# Shaping a minibinder against endoribonuclease YbeY

The binder covers a surface of endoribonuclease YbeY, from an Actinomycetes bacterium, where a helix lies beside several strands and their loops. Hydrophobic side chains mix there with charged ones. All structures and outcomes described here are computed predictions, unverified by experiment.

Target sequence: MTIEITNKSGELVPTESVRDLLQNSLVELKLNPECEVNLVFVDIEEMTELHIKWMDEGGPTDVLSFPMDMPAAENEAVTLGDIVIAPVVAAQQAVSAGHSIDHEIFILAAHGLLHILGYDHATADEEKVMFALQEDLVEKYQESA

Starting binder: SRLERLYREAFKRAARVFKRNGGRLTEEEARRAVRRVSPDAPEEMVEFLAYLIYLVLAALSER

The predicted pose of the binder on its target:
């Protein structure tokens, strides 16, 4: 199994849907489906403060992601990285965005995946591309579900 | 970023310990891995990163 999800948050989360989203996203992004991604749901209310305090680079503070390896060749299977989501943060973002908590978790998972893959939002143009792609991944998953 | 590099290097060290121990790792061993990569990291950072590494590797041991 290439997508490992661990829920230590104490909250009810859509683990199987997130797994499916990430798997579909690897296919949509033309990555080897044997690439590995690990996602951890945590119960750490301080996640935003930790992100700001230690990342020092600006950008989204609602998901942490840790790149590991990038494929050297198109068909290489590697461990892409780890994604960390706090459902409490997702709930806060869902209220602001006007959608469900589950939908916000899908957005955060897609965002973390794209960050692992080297997508960036340092400029307005890069931000537009990255956000459009993460929305497309979520929408395509939901249409196929 | 410095946090991303610290996590990656600490994870690699912890993964070697995990394999040497027959697919097991303690939180203390994960903390030692983080501290070896960054001896001066704040304790809060060491604890958080070690916890993440522990959780990821522990999930693998459950197969």
């Amino acid at each position: 199994m290439t997508i490992e999800i661990t829920n230590k948050s104490g909250e009810l989360v859509p683990t199987e849907s997130v797994r499916d989203l990430l798997q579909n996203s690897l296919v949509e992004l033309k990555l080897n489906p044997e690439c590995e991604v690990n996602l951890v749901f945590v119960d750490i209310e301080e996640m935003t403060e930790l992100h700001i305090k230690w990342m020092d680079e600006g950008g989204p503070t609602d998901v942490l992601s840790f790149p590991m390896d990038m494929p050297a060749a198109e068909n290489e299977a590697v461990t892409l990285g780890d994604i960390v989501i706090a459902p409490v943060v997702a709930a806060q973002q869902a209220v602001s965005a006007g959608h469900s908590i589950d939908h916000e978790i899908f957005i955060l998972a897609a965002h973390g995946l794209l960050h692992i893959l080297g997508y960036d939002h340092a400029t307005a143009d890069e931000e537009k591309v990255m956000f459009a792609l993460q929305e497309d991944l979520v929408e395509k998953y939901q249409e196929s579900a | 970023s410095r946090l991303e590099r610290l996590y990656r290097e600490a994870f690699k060290r912890a993964a070697r310990v995990f394999k040497r121990n027959g697919g097991r790792l303690t939180e203390e061993e994960a903390r030692r891995a983080v501290r070896r990569v960054s001896p001066d990291a704040p304790e809060e950072m060491v604890e958080f990163l070690a916890y993440l590494i522990y959780l990821v590797l522990a999930a693998l041991s459950e197969r």

The 63-residue binder meets the target mainly through its first and third helices. Each mutant is made from, and compared with, the best design so far, called the template. Edits always name binder residues.

## The target's helix and nearby aspartates

Mutant 1 is F11R/Y51F. Binder F11 rests on target M68, while Y51 only grazes target K8. After these edits, the binder is predicted to bind more tightly, and this becomes the template. The pose shifts: R11 keeps target M68 and forms a salt bridge with D82, while F51 lies against target E49, L50 and K53. Either the charge pair or the new ring packing could explain the gain.

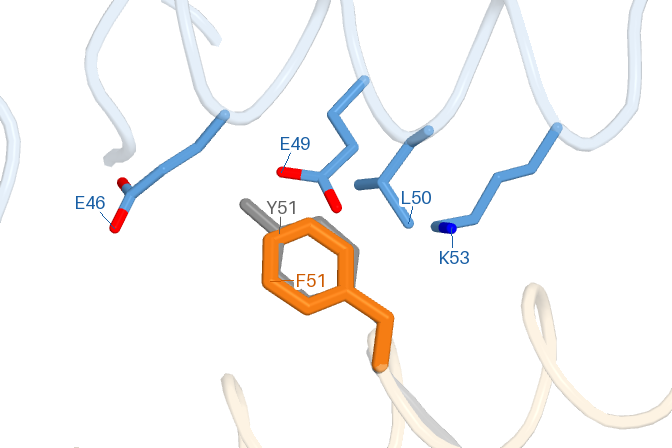
Y51F near target E46, E49, L50 and K53, with the old binder laid onto the new pose (old side chain gray, new orange, target blue). Only one of the repeated predictions is pictured each time, with dashes for its possible hydrogen bonds; some don't hold up in repeat predictions, and the text doesn't count them.

Mutant 2, E47V/L52F/L55M/A59G, edits the third helix. E47 touches target K53, L52 target L50 and F66, and L55 target K8, V42, E46 and L50. A59 meets target V40 and T6, hydrogen-bonding to T6 through the backbone. Carrying these edits, the modelled complex appears far less stable than the template. No reliable pose emerges to show why.

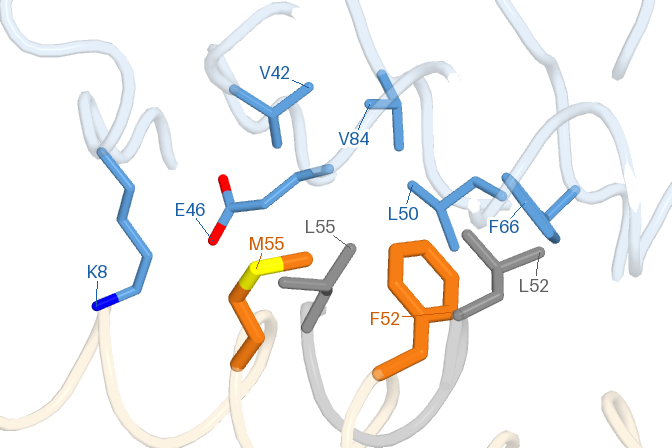
L55M and L52F with target K8, V42, E46, L50, F66 and V84.

Mutant 3 is E4N/K12Y. Binder E4 touches target P67 and hydrogen-bonds to H115, while K12 pairs with target D69. The predicted effect is reduced target engagement. N4 keeps P67 but loses H115, and Y12 covers target M68, D69 and T79, hydrogen-bonding to D69. Some packing on target E46, K53 and F66 also disappears, and together the losses may outweigh the gains.

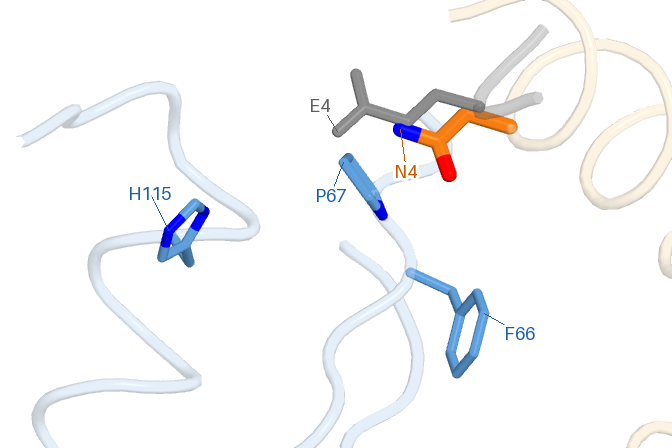
E4N with target F66, P67 and H115.

Mutant 4 is K12Y/K19E/E43R/L52A. K12 pairs with target D69 and L52 touches target L50 and F66, while the other two make no lasting contact. When these edits are introduced, predicted binding improves, and all four carry forward. Y12 lies on target M68 and hydrogen-bonds to D69, which now pairs with binder R8. A52 keeps only target F66. Its small size may let the helix settle closer, although no edit is isolated.

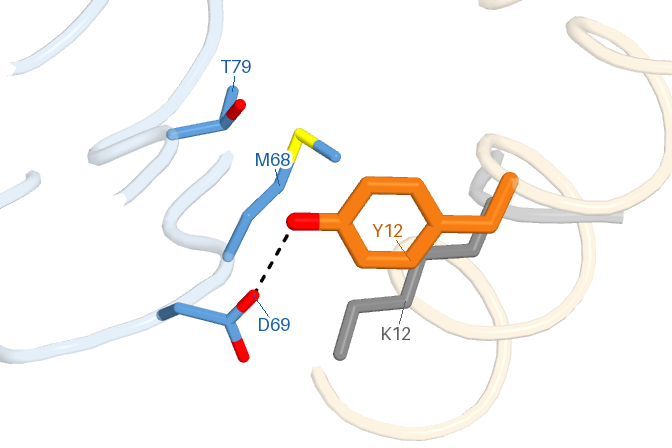
K12Y with target M68, D69 and T79.

## The hydrophobic center and its rim

Mutant 5 is Y12W/E47L/L55F. Y12 holds target M68 and D69, E47 brushes target K53, and L55 sits on target E46 and L50. Assuming the binder acquires these edits, the complex is expected to be much less stable. Its placement becomes uncertain, so crowding by the larger rings is only a guess.

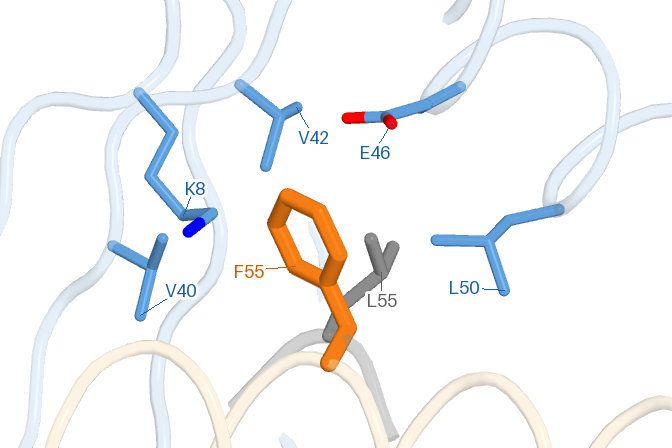
L55F with target K8, V40, V42, E46 and L50.

Mutant 6 is L3I/Y54W/S61A. Of these positions, only L3 steadily touches the target, at W54. The combination is likely a wash, and the template stays. I3 keeps that contact and the other two remain unengaged, which probably explains the tie.

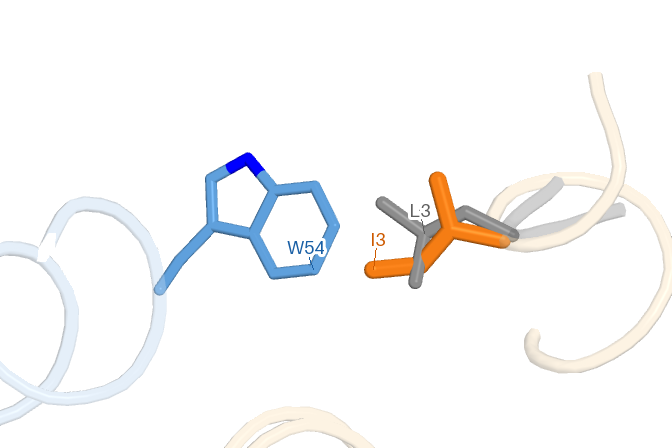
L3I with target W54.

Mutant 7 is E4D/R11K/G23L/E44G. Binder E4 touches target P67, R11 holds target M68 and D82, E44 skims target K53, and G23 has no steady partner. After these edits, the binder is predicted to bind far more loosely. No dependable pose results. Lysine may replace arginine's forked grip on aspartate poorly, but any of the edits could be responsible.

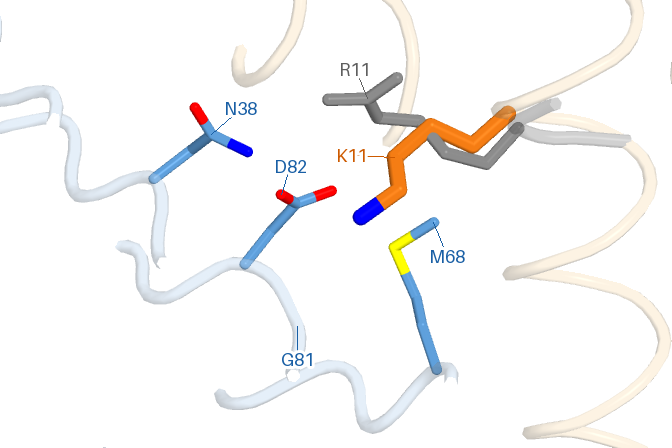
R11K laid onto the template's pose, with target N38, M68, G81 and D82.

Mutant 8 is Y7W/F48I/A52I. Y7 lies on target F66 and M68 and hydrogen-bonds to D82. F48 spans target L50, K53, W54 and F66, and A52 also touches F66. With these edits, the computed complex appears far less stable. W7 trades the D82 bond for one to the target's P67 backbone, I48 keeps only K53, and I52 reaches L50, W54 and F66. Added bulk at 52 apparently cannot make up for the lost hydroxyl and phenyl ring.

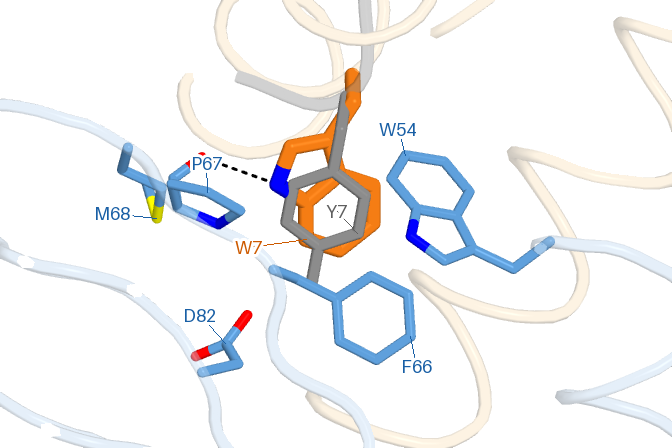
Y7W with target W54, F66, P67, M68 and D82.

Mutant 9 is L3R/F51T/A52I. L3 touches target W54, A52 target F66, and F51 target E46, E49, L50 and K53. Predicted engagement falls relative to the template. R3 keeps W54 and I52 adds L50, but T51 retains only L50. Threonine is probably too short to cover this face of the helix.

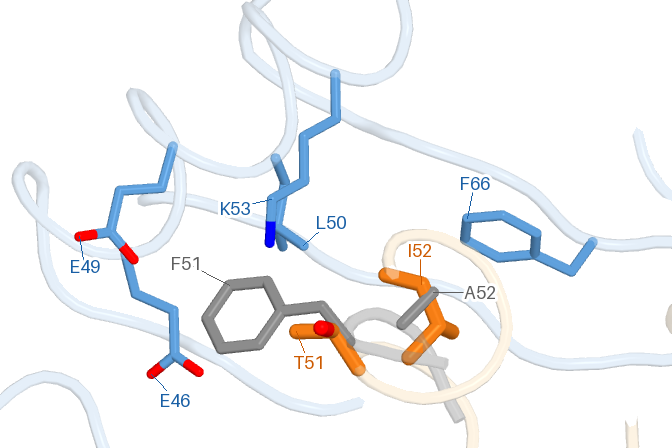
F51T and A52I with target E46, E49, L50, K53 and F66.

Mutant 10 is E4D/F48T/V56A/E62Y. Binder E4 touches target P67, F48 fills the hydrophobic center, V56 meets target D82, and E62 pairs with target K8. When these edits enter the template, predicted binding weakens greatly. D4 and A56 keep their partners, but T48 holds only target W54 and Y62 disengages. Lost central packing and lost salt bridges, including binder R63's to target E4, plausibly both contribute.

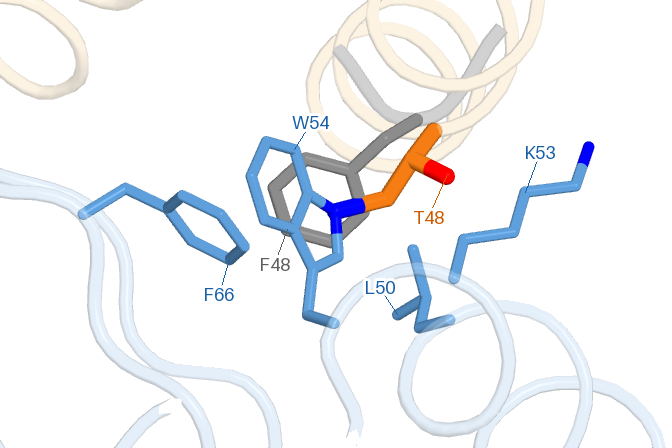
F48T with target L50, K53, W54 and F66.

Mutant 11 is R8L/E44F/A52D. R8 lies on target M68 and pairs with D69, E44 grazes target K53, and A52 touches target F66. Should the binder acquire these edits, the complex is expected to be far less stable. The binder finds no clear position. Removing a salt bridge and placing a charge against an aromatic ring are both plausible costs.

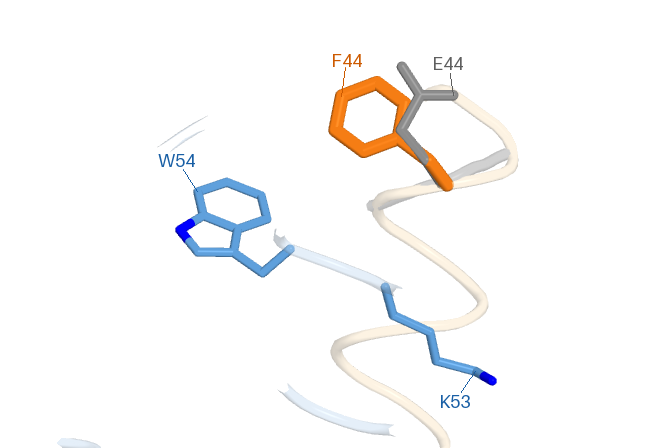
E44F laid onto the template's pose, with target K53 and W54.

## The target's strands and flanking loops

Mutant 12 is Y7I/L55F/R63I. Y7 engages target F66, M68 and D82, L55 touches target E46 and L50, and R63 pairs with target E4. The combination is likely a major setback. The pose is unresolved, but isoleucine can supply neither the hydrogen bond nor the salt bridge, which may matter.

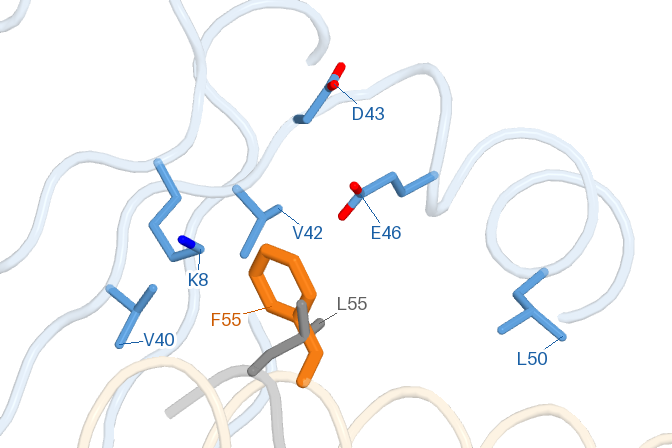
L55F with target K8, V40, V42, D43, E46 and L50.

Mutant 13 is E4R/E47L/L55R. Binder E4 meets target P67, E47 brushes target K53, and L55 rests on target E46 and L50. After these edits, the binder is expected to bind much more weakly. There are no trustworthy contacts to explain the drop.

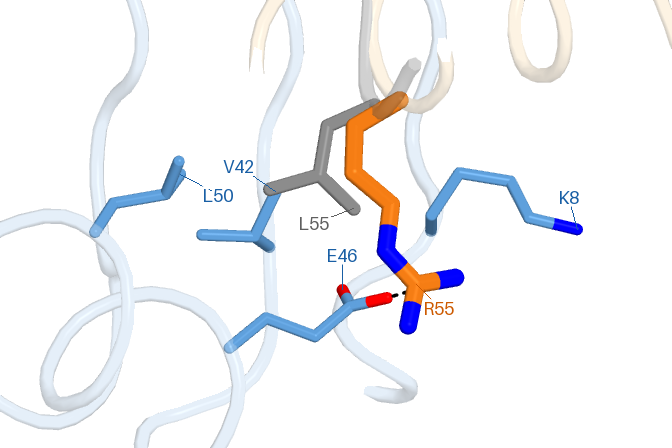
L55R with target K8, V42, E46 and L50.

Mutant 14 is R8V/A59L. R8 holds target M68 and D69, and A59 nestles among target T6, K8 and V40. Carrying this pair, the modelled complex appears far less stable. V8 keeps only M68, L59 hardly reaches T6, and binder R63 loses target E4. Leucine may be too large for its niche, and valine cannot pair with aspartate.

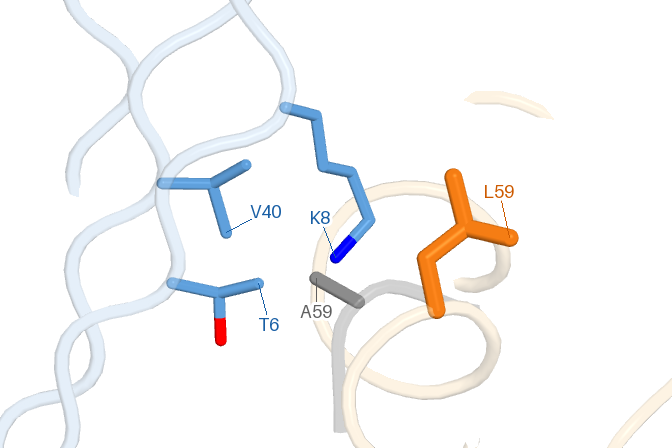
A59L with target T6, K8 and V40.

Mutant 15 is E4N/G23E/R36E. Binder E4 touches target P67, while G23 and R36 have no lasting partners. Predicted engagement improves, and this becomes the template. N4 keeps P67 and neither new glutamate engages, so the contacts do not explain the gain. Unlike in mutant 3, E4N has no bond to target H115 to lose, since that vanishes with mutant 4.

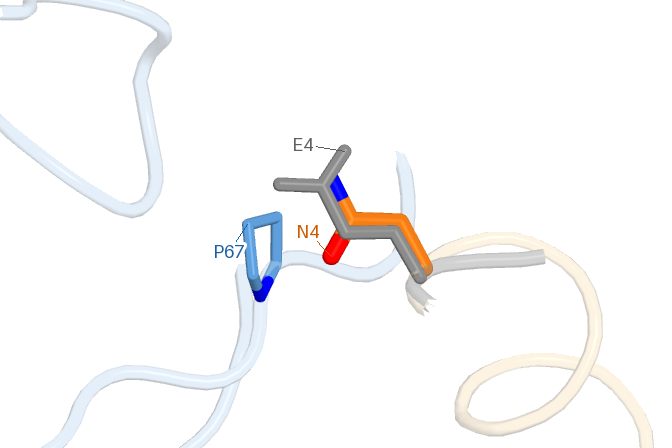
E4N with target P67.

## Along the binder's third helix

Mutant 16 is A52L/L60K. A52 touches target F66, and L60 target E4. When the pair is introduced, predicted binding weakens sharply. L52 adds target V84, and K60 pairs with target E36 and hydrogen-bonds to N38. However, binder Y7 loses target M68, and R8 loses its packing on target D69. A bulkier third helix may disturb the seating of the first.

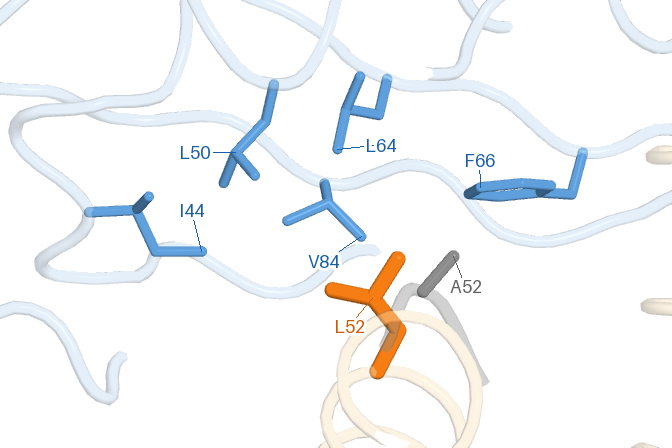
A52L with target I44, L50, L64, F66 and V84.

Mutant 17 is R8Y/L55Q. R8 engages target M68 and D69, and L55 target E46 and L50. Given these edits, the complex is expected to be much less stable. Y8 replaces the D69 salt bridge with a hydrogen bond, while Q55 moves to target V42 and hydrogen-bonds to K8. These bonds seem poor substitutes for the charge pair and leucine's packing.

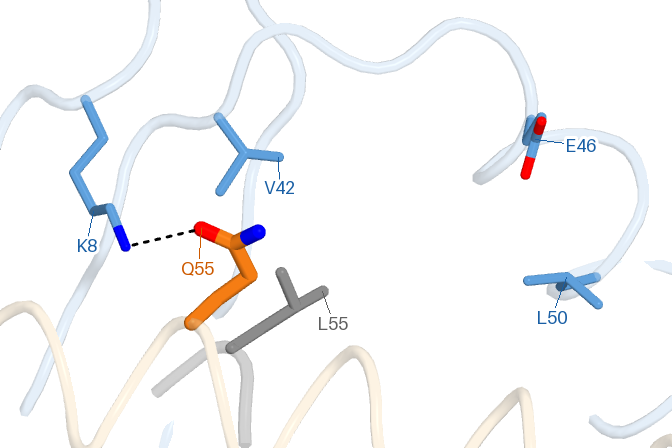
L55Q with target K8, V42, E46 and L50.

Mutant 18 is N4R/Y12K/F51R. N4 touches target P67, Y12 target M68 and D69, and F51 target E46, E49, L50 and K53. The combination is likely a setback. R4 keeps P67, K12 pairs with D69, and R51 pairs with E46 while touching L50. Binder R8 loses D69, so the new salt bridges may not repay that loss and the missing aromatic packing.

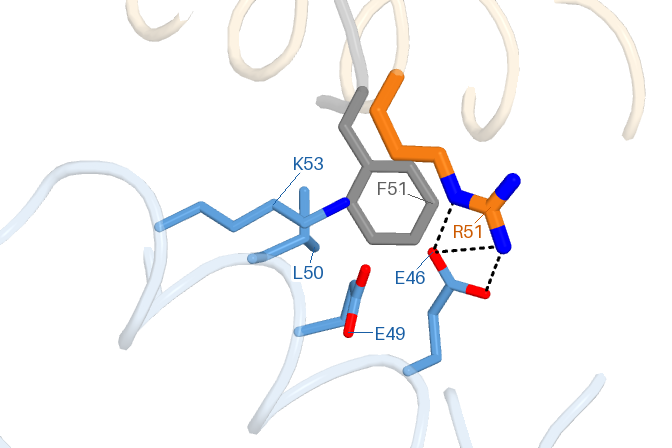
F51R with target E46, E49, L50 and K53.

Mutant 19 is L3K/R8G/E44R/A52S. L3 touches target W54, R8 target M68 and D69, and A52 target F66, while E44 skims target K53. After these edits, the binder is predicted to bind far more loosely. K3 and S52 keep their partners and R44 hydrogen-bonds to the target's W54 backbone, but G8 scarcely reaches M68. Losing arginine's grip on the loop is a plausible cause, though it is not tested alone.

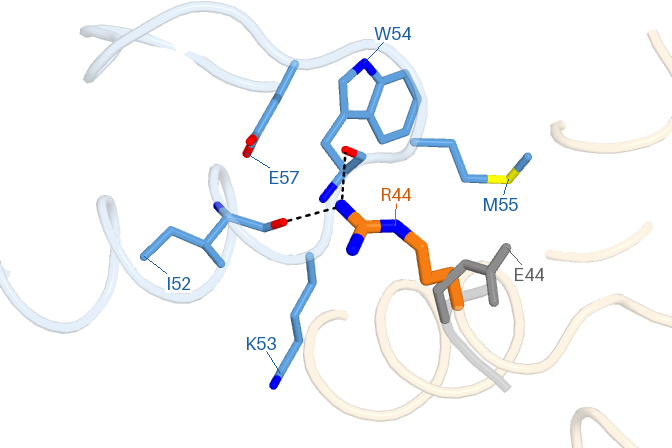
E44R with target I52, K53, W54, M55 and E57.

## The whole interface

The best design is mutant 15, predicted to bind far better than the start. It carries E4N/F11R/K12Y/K19E/G23E/R36E/E43R/Y51F/L52A.

Final binder: SRLNRLYREARYRAARVFERNGERLTEEEARRAVREVSPDAPREMVEFLAFAIYLVLAALSER

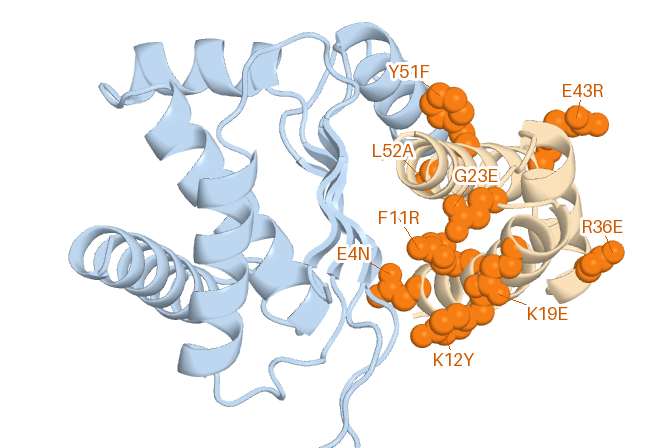
The final complex, target pale blue and binder pale orange, with side chains that differ from the start as orange spheres.

On the binder's first helix, the predictions favor side chains that combine packing with polar bonds. Y7, R8, R11 and Y12 all lie on target M68, with Y7 and R11 bonding to target D82, and R8 and Y12 to target D69. Binder position 3 appears to accept leucine or isoleucine against target W54.

On the third helix, they favor phenylalanine at 48 and 51 and leucine at 55, covering the target's helix around L50. Alanine is favored at 52, facing target F66, and at 59, beside target T6. Binder R63 adds a salt bridge to target E4.

The predictions argue against shrinking the central rings, enlarging either alanine, or replacing binder Y7, R8 or L55, even when new polar bonds appear in exchange. Because every mutant combines edits, these preferences for single positions remain inferences.